# Reading a Nanobody Interface on the Resolvase RecU

The target is the Holliday junction resolvase RecU from Clostridia, and the binder is a nanobody; each chain is numbered sequentially from its first residue.

Target sequence: MRTGQANRGRPLEELIERAFAGLPGVQLFRQVNVWVPLKGGKRGAFPARGAPVDFVGAVHGVPVALECKEVAKGERFPLNGSRLPEKEVQAMKSFEEAGGRSFLLVAFWEPGLLAVYPFGTVEAEIASGSRSLSVEKGKMLSLSGENGVPAFNSLNLVKLLVECKAGDFGPSNA

Starting nanobody: EVQLVESGGGVVQPGGSLRLSCVASRIIVGLLIMAWYRQTPGNQRDWLATISQDGGTNYADSVKGRFTVSRDNAKNTVYLQMNSLRPEDTALYYCRDYNNSYWGQGTLVTVSS

In silico complex, binder last:
Amino acid sequence: MRTGQANRGRPLEELIERAFAGLPGVQLFRQVNVWVPLKGGKRGAFPARGAPVDFVGAVHGVPVALECKEVAKGERFPLNGSRLPEKEVQAMKSFEEAGGRSFLLVAFWEPGLLAVYPFGTVEAEIASGSRSLSVEKGKMLSLSGENGVPAFNSLNLVKLLVECKAGDFGPSNA
Amino acid sequence: EVQLVESGGGVVQPGGSLRLSCVASRIIVGLLIMAWYRQTPGNQRDWLATISQDGGTNYADSVKGRFTVSRDNAKNTVYLQMNSLRPEDTALYYCRDYNNSYWGQGTLVTVSS
């Protein structure tokens, strides 16, 4: 929870980390980059080390990798290399190929939604030529907390991570 | 199969109030994330308010403090209480089920001076 803080750091990553801390049967490790300043006429930094996804671990025996993104306004997440770098796509794909489950988690802050996309959904949207990923392509959790402080139900996210698969948009609702 | 039916629209003077209702069938609104939108001719639908399963709410800046989303689970109904209405609030108002991506047909609100 980040009551009173400006847009510093990665608020969704912090919410995820706090939400899963101490949950039985859940262990996620937050993957952070160590930034190294760039030389020459450019300002900025590049990662010196770290995984290309934000979290890896296990949820009730299921290996998971999570990539976290945020959208301040609107209901679409851009599918371009600036917002979803190829290295992150390949990392999620490789994790799936190794037998895990990869997810893209997108906070849509304005409407107060956390969208959960299995990697297969992301991959299919990219392959179809879509330029953005709509909130409707994911499974939704509320980010609407009391007093304007974002919060979500961690047990509902656990359920989605264990049960949700690419192309599996409604069997648990049937 | 799922139906969302909005009602409660009408003509009202500036400064007035209206309460919109969205009655759902074949879904349980208390288990879903529900939202209100509005649309003026020639424009995209604008998000106004969201109500979560746990009762948490979010509002667009344009309506914050004037509009209140709520629900009555016994009636399977979501409400939008609209106070201090302005002419720019004139629009077709829609109810939405975010979890299943269903929309209602809309109810017209006209705020005329």
């Amino acid at each position: 929870m980040r009551t009173g803080q400006a847009n510093r750091g990665r608020p969704l990553e912090e919410l995820i980390e706090r939400a899963f801390a101490g949950l039985p049967g859940v262990q996620l490790f937050r993957q952070v980059n160590v930034w190294v300043p760039l030389k020459g006429g450019k300002r900025g930094a590049f990662p010196a080390r770290g995984a290309p996804v934000d979290f890896v671990g296990a949820v009730h025996g299921v290996p998971v990798a999570l990539e976290c993104k945020e959208v301040a306004k609107g209901e679409r997440f851009p599918l371009n290399g600036s917002r979803l770098p190829e290295k992150e796509v390949q990392a999620m794909k490789s994790f799936e190929e190794a037998g895990g489950r990869s997810f893209l988690l997108v906070a849509f802050w304005e409407p107060g939604l956390l969208a959960v996309y299995p990697f297969g959904t992301v991959e299919a949207e990219i392959a179809s030529g879509s330029r953005s990923l709509s909130v409707e392509k994911g499974k939704m959790l509320s980010l609407s907390g009391e007093n304007g402080v974002p919060a979500f139900n961690s047990l509902n996210l656990v359920k989605l991570l264990v049960e949700c698969k690419a192309g599996d948009f409604g069997p648990s609702n049937a | 199969e799922v139906q969302l039916v909005e009602s409660g629209g009408g003509v009202v003077q500036p400064g007035g109030s209206l309460r919109l209702s969205c009655v759902a069938s074949r879904i349980i609104v208390g288990l879903l994330i529900m939202a209100w939108y509005r649309q003026t001719p020639g424009n995209q639908r604008d998000w106004l308010a969201t109500i979560s399963q746990d009762g948490g709410t979010n509002y667009a800046d344009s309506v914050k403090g004037r509009f209140t989303v709520s629900r009555d689970n016994a009636k399977n109904t979501v409400y939008l209480q609209m106070n201090s209405l302005r002419p720019e609030d004139t629009a077709l108002y829609y109810c939405r089920d975010y979890n299943n991506s269903y929309w209602g047909q809309g109810t017209l609100v006209t705020v005329s001076s």

The structures are computed models, and each binding outcome is judged from the interface in such a model; nothing here has been measured.

## CDR2 across the strand and the P111 loop

The first variant makes the swap T to R at position 50, in CDR2. Computed binding goes down steeply, and the starting sequence remains the working design. There, T50 is a small side chain that hydrogen-bonds to the backbone of the target's P111. With R50, the model no longer settles on a reliable placement of the nanobody, so no new contact can be read. A likely reason is size: arginine is much longer than threonine and carries a charge into a spot that held a compact polar group.

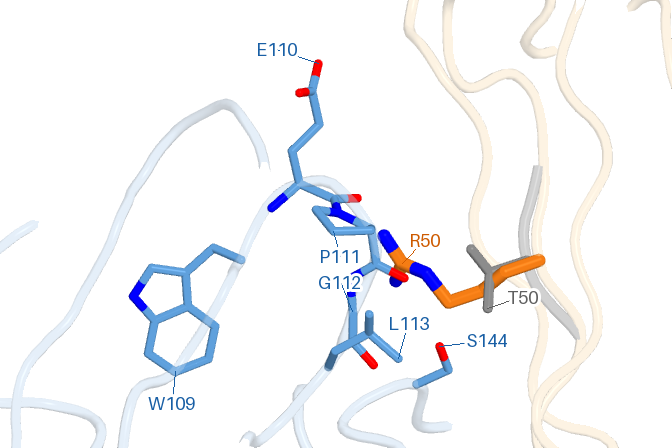
T to R at position 50, laid onto the earlier pose, with the old side chain gray, the new one orange and target residues including E110, P111 and L113 blue. Here and below, any dashes link polar atoms that lie close in one sampled model; the discussion ignores those that don't recur across predictions.

The next variant changes D to S at position 54, further along CDR2. Computed binding goes up, and S54 is carried into the working design. The contacts at the position itself are slight both before and after: D54 grazes the target's N153, while S54 grazes S144. The clearer change is elsewhere, where the binder's D61 now forms a salt bridge with the target's K73. That pairing of opposite charges may account for some of the gain, though the model does not show how a swap at position 54 brings it about.

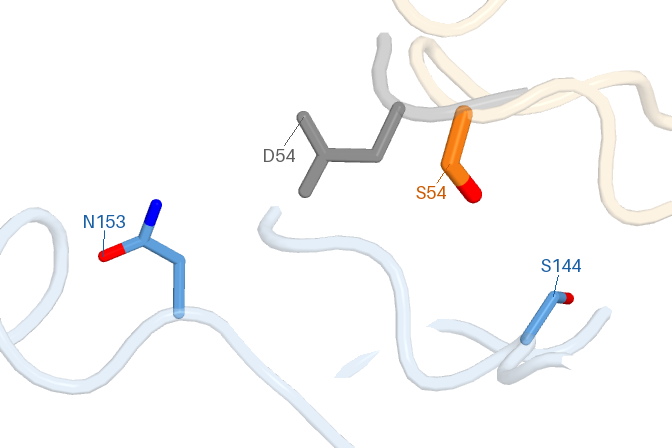
D to S at position 54, with target residues S144 and N153.

At position 52, also in CDR2, S becomes R. Computed binding goes down steeply, so S52 stays. In the working design this serine lies lightly against S142 and S144 on a target strand. The arginine variant gives no dependable pose, and its contacts cannot be described. The probable difficulty is again bulk, since a small side chain resting close to the strand is replaced by a long, charged one.

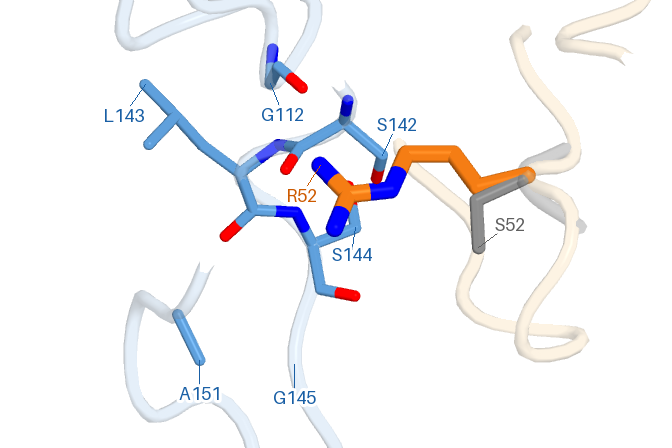
S to R at position 52, laid onto the earlier pose, with target residues including S142, S144 and G145.

## CDR3 beside M140, and N58 at the P111 loop

Attention moves to CDR3, where N is swapped for S at position 99. Computed binding goes down, and the working design keeps its asparagine. N99 makes only light contact with the target's M140, and the shorter S99 makes no steady contact at all. The surroundings rearrange too: the binder's I33 loses its packing on M140, while Y98 gains packing there and S52 gains a hydrogen bond to the backbone of S144. The new contacts evidently do not make up for the loss, perhaps because serine is too short to fill asparagine's place.

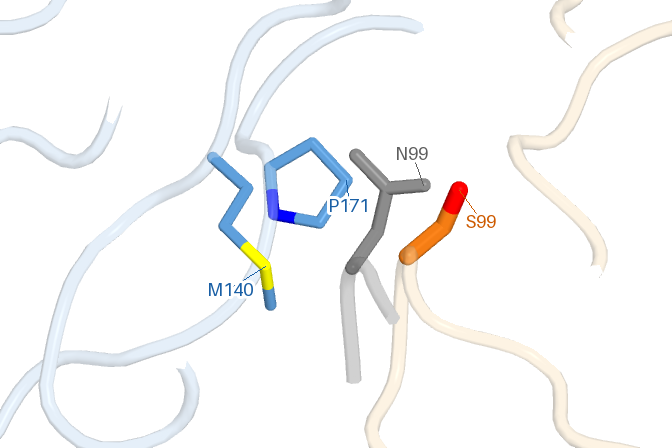
N to S at position 99, with target residues M140 and P171.

Position 58, near the end of CDR2, changes from N to Y. Computed binding goes down steeply, and N58 remains. This asparagine is busy in the working design: it hydrogen-bonds to the backbone of E110 and to S144, and it packs against P111. With tyrosine, the model finds no trustworthy pose. The likely problem is that a large aromatic ring takes the place of a compact amide that was meeting several polar partners at once.

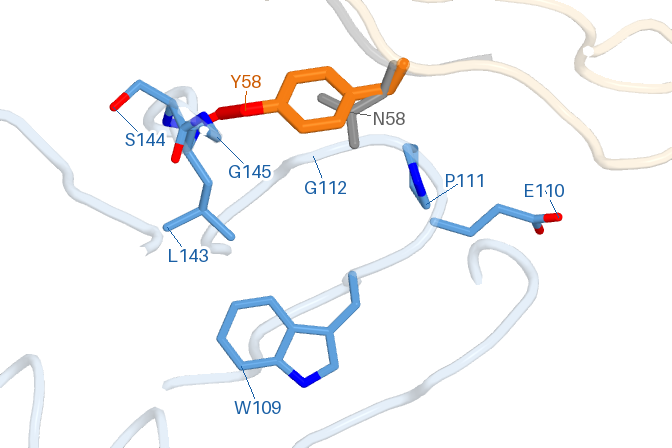
N to Y at position 58, with target residues including E110, P111 and S144.

## CDR3 between E136 and E75

Near the end of CDR3, S becomes N at position 101. Computed binding goes up, and N101 joins S54 in the working design. The original serine only brushes the target's E136, on a helix, whereas the asparagine packs against it. The binder's N99 also picks up a hydrogen bond to the backbone of M140. A plausible reading is that asparagine's extra length lets it reach E136 while staying polar and uncharged.

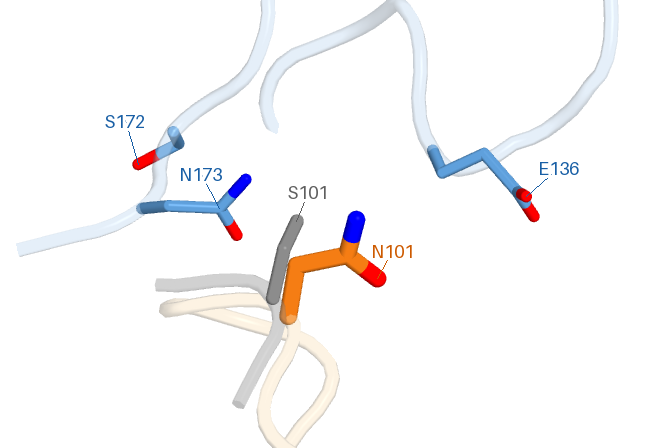
S to N at position 101, with target residues E136, S172 and N173.

Y98, two residues after the start of this stretch at R96, is next, with a swap from Y to F. Computed binding goes down, and the tyrosine is kept. Y98 hydrogen-bonds to the target's E75 and packs on L113 and M140. F98 keeps only the packing on L113. The binder's R96 now forms a salt bridge with E75, yet this does not rescue the variant. Phenylalanine is tyrosine without its hydroxyl, so the missing hydrogen bond is the likeliest cost, with the lost packing on M140 possibly adding to it.

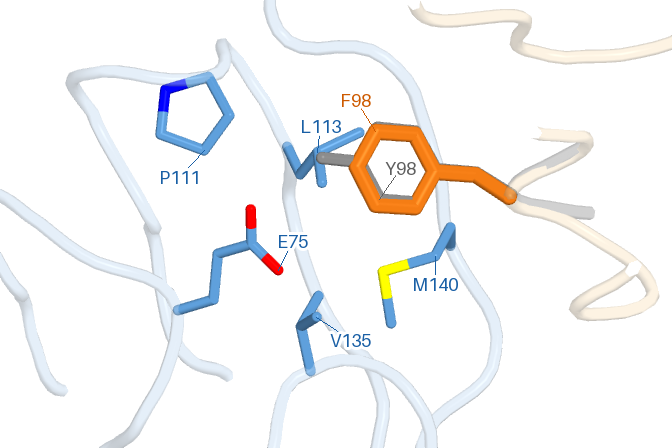
Y to F at position 98, with target residues including E75, L113 and M140.

## The I33 contact, and the loops around it

In CDR1, I is replaced by H at position 33. Computed binding goes down steeply, and I33 stays in place. The isoleucine packs on four neighboring target residues: L113, M140, L141 and S142. Three of these are hydrophobic. With histidine the model offers no reliable pose. The simplest inference is a mismatch in polarity, as a greasy side chain on a mostly greasy patch gives way to a polar ring.

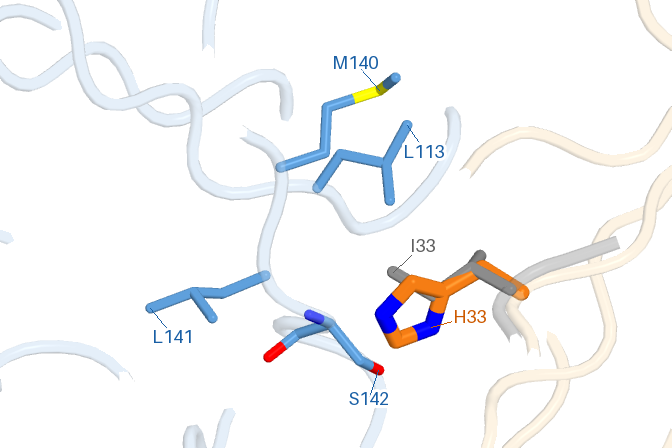
I to H at position 33, with target residues L113, M140, L141 and S142.

Back in CDR3, position 101 is tried again, this time from N to D. Computed binding goes down steeply, and the asparagine holds its place. The two side chains are nearly the same size, and D101 still packs against the target's E136. What differs is charge: aspartate sets a negative group beside a negative glutamate, and the repulsion between them is the probable cause. The hydrogen bond from N99 to the backbone of M140 also disappears.

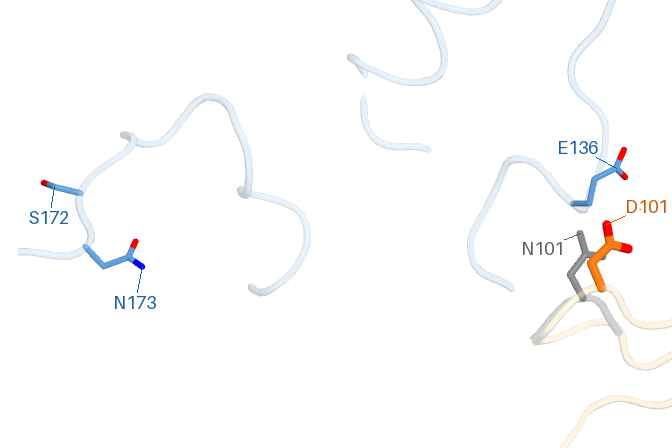
N to D at position 101, with target residues E136, S172 and N173.

In CDR2, position 56 goes from G to Q. Computed binding goes down steeply, and the glycine is retained. At first sight the contacts point the other way, because G56 merely grazes the target's S144 while Q56 packs against it. The only listed loss is the hydrogen bond between N99 and the backbone of M140. Contacts alone do not explain so large a fall, and the cause is best left open.

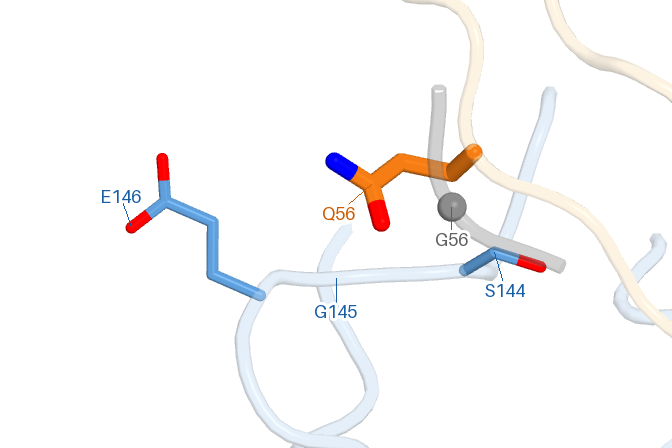
G to Q at position 56, with target residues S144, G145 and E146.

At position 28, in CDR1, I is exchanged for D. Computed binding goes up, and D28 enters the working design beside S54 and N101. Neither the isoleucine nor the aspartate makes a steady contact with the target, and the variant even loses the hydrogen bond from N99 to the backbone of M140. The contacts therefore give no reason for the gain. They do show that losing the N99 bond need not lower the prediction.

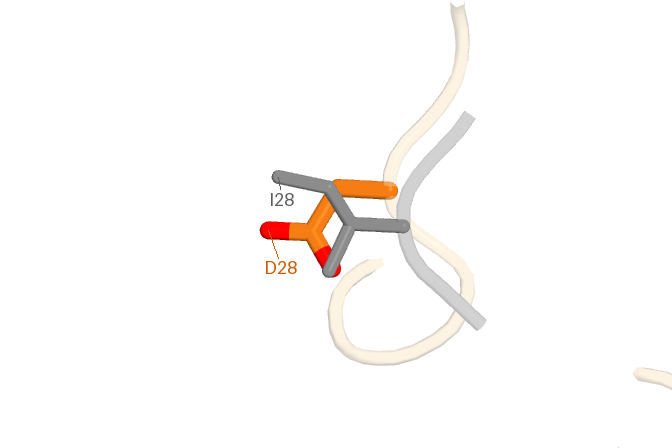
I to D at position 28, where no target residue is close enough to be drawn.

## R96 at the acidic edge

At the start of CDR3, R is swapped for M at position 96. Computed binding goes down steeply, and the arginine stays. In the working design R96 lies only lightly against the target's E75, V135 and E136, but two of those three are acidic. The methionine variant has no dependable pose. Since methionine is uncharged, the loss of a positive group near two glutamates is the natural suspect.

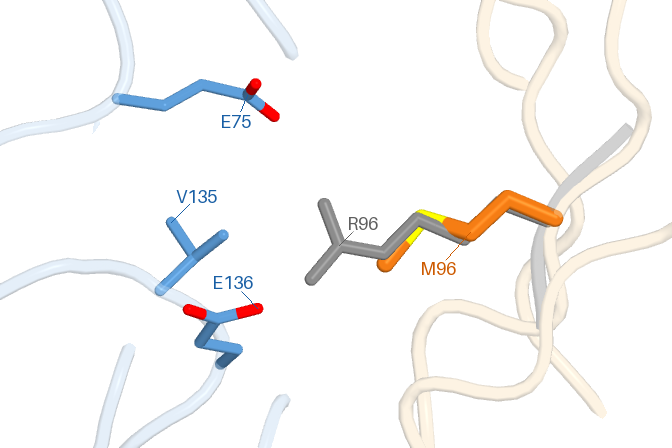
R to M at position 96, laid onto the earlier pose, with target residues E75, V135 and E136.

The same arginine is then changed from R to F. Computed binding again goes down steeply, and R96 is kept. Here the nanobody shifts on the target, and F96 ends with no steady contact. Phenylalanine is bulky where methionine is slender, but both lack a positive charge, which fits the same inference about the neighboring glutamates.

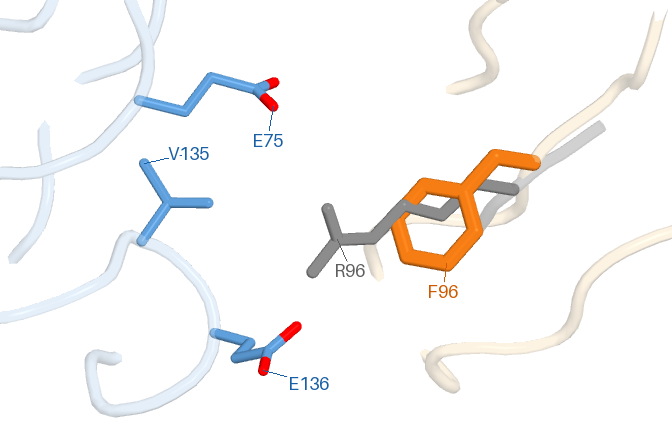
R to F at position 96, with target residues E75, V135 and E136.

## The CDR2 edge at N58 and G56

Position 58 returns with a swap from N to E. Computed binding goes down steeply, and the asparagine remains. N58 still bonds to the backbone of E110 and to S144, and still packs on P111. The glutamate variant yields no reliable pose. Glutamate is longer than asparagine and carries a charge in place of a neutral amide, so it is probably a poor stand-in for a residue with this many polar contacts.

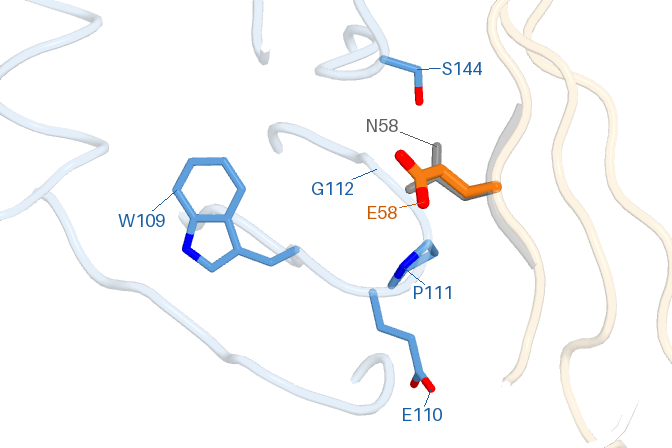
N to E at position 58, laid onto the earlier pose, with target residues including E110, P111 and S144.

For position 56 the swap is now G to Y. Computed binding stays about level, and the working design keeps its glycine. Y56 packs on the target's S144, G145 and E146, a clear increase over the glancing touch of G56, yet the added contact brings no predicted benefit. Because tyrosine is larger than glutamine, size alone cannot be what counted against Q56.

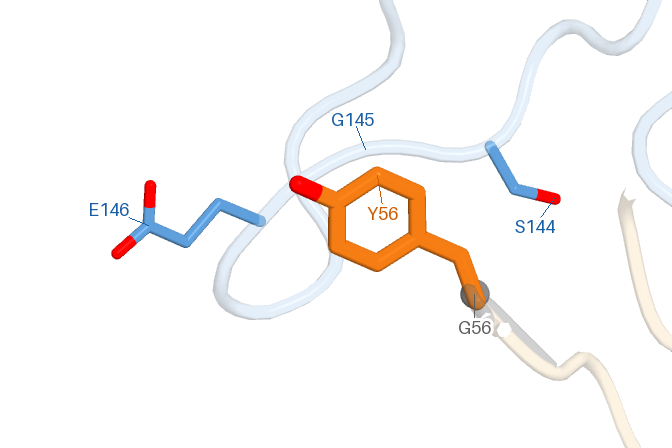
G to Y at position 56, with target residues S144, G145 and E146.

Position 58 is examined once more, from N to K. Computed binding goes down steeply, and N58 stays. This time the variant's contacts can be read: K58 packs on P111 and G112, but both of asparagine's hydrogen bonds, to the backbone of E110 and to S144, are gone. Packing at P111 is evidently not enough, and the lost polar contacts are the likely cost.

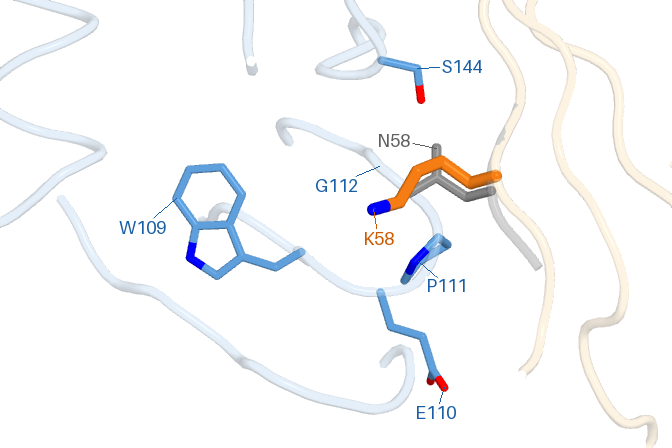
N to K at position 58, with target residues including E110, P111 and G112.

## N101 and Y98 in CDR3

At position 101, N is changed to L. Computed binding goes down, though less than with aspartate, and the asparagine is retained. In the current working design N101 both packs on E136 and hydrogen-bonds to its backbone. L101 keeps the packing and loses the bond. Leucine has no polar group to offer, which is a sufficient explanation for the drop.

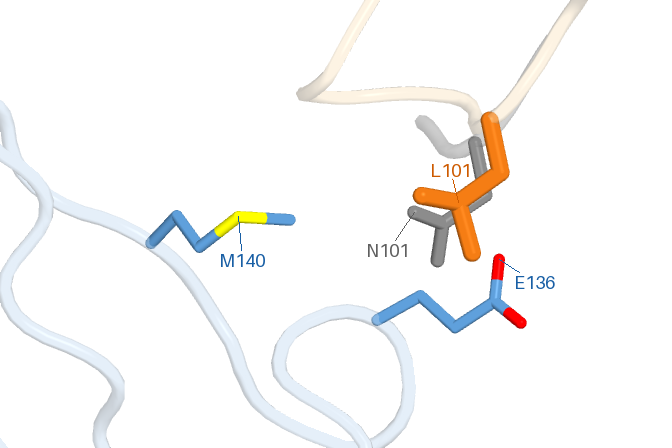
N to L at position 101, with target residues E136 and M140.

Finally, Y gives way to K at position 98. Computed binding goes down steeply, and Y98 stays. The tyrosine bonds to E75 and packs on L113 and M140; the lysine variant has no trustworthy pose. A positive charge might have been expected to suit E75, but lysine has no aromatic ring to set against L113 and M140, and that is the probable failing.

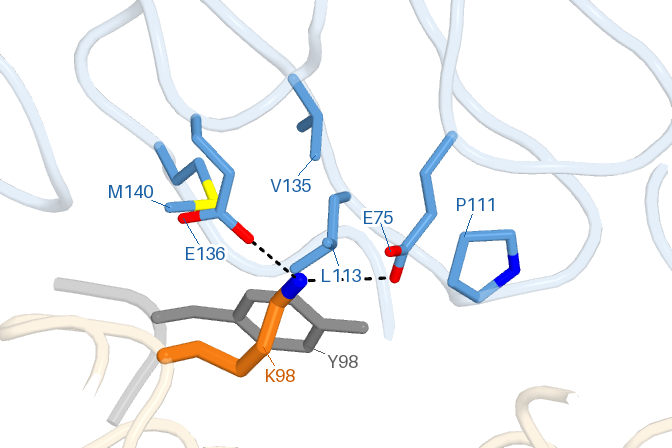
Y to K at position 98, with target residues including E75, L113 and M140.

The best design overall is therefore the one carrying D54S, S101N and I28D, and its computed binding is far above that of the starting nanobody.

Final nanobody: EVQLVESGGGVVQPGGSLRLSCVASRIDVGLLIMAWYRQTPGNQRDWLATISQSGGTNYADSVKGRFTVSRDNAKNTVYLQMNSLRPEDTALYYCRDYNNNYWGQGTLVTVSS

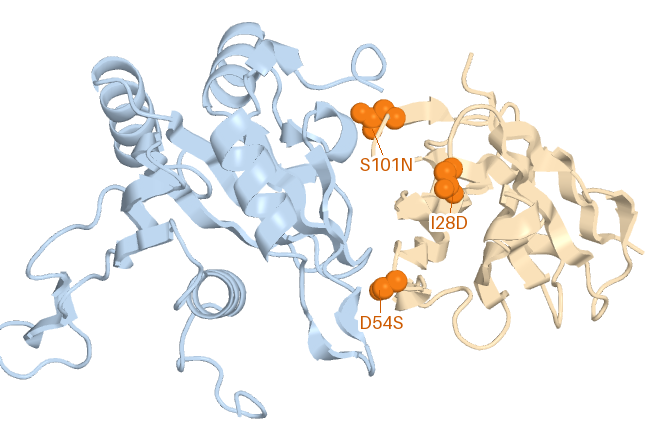
The whole final complex, with the target pale blue, the binder pale orange and the side chains that differ from the start shown as orange spheres.

## What this target wants from a binder

The predictions favor a hydrophobic center with polar contacts around it. I33 covers L113, M140, L141 and S142, and should stay greasy, though histidine is the only alternative tried. Y98 needs both halves of its chemistry: phenylalanine lacks the hydroxyl that meets E75, lysine lacks the ring, and both do worse.

N58 is the least forgiving position at the P111 loop. Aromatic, negative and positive replacements all fall steeply, which favors a compact, neutral amide. Nearby, T50 and S52 are best kept small, on the evidence of arginine alone. At position 101, asparagine does better than serine, aspartate or leucine, so the spot beside E136 favors a side chain that is polar, uncharged and long enough to reach.

The target's E75 and E136 make this an acidic edge. Keeping R96 positive is favored, and a negative charge next to E136 is best avoided. N99 is preferred to serine, although its bond to M140 comes and goes.

Some lessons are less certain. Serine at 54 and aspartate at 28 are favored without strong contacts of their own, and position 56 tolerates tyrosine but not glutamine for no clear reason. Y37, W47 and D61 contact E75, the E110–P111 loop and K73 in the final model, but none was varied, so their importance is only suggested.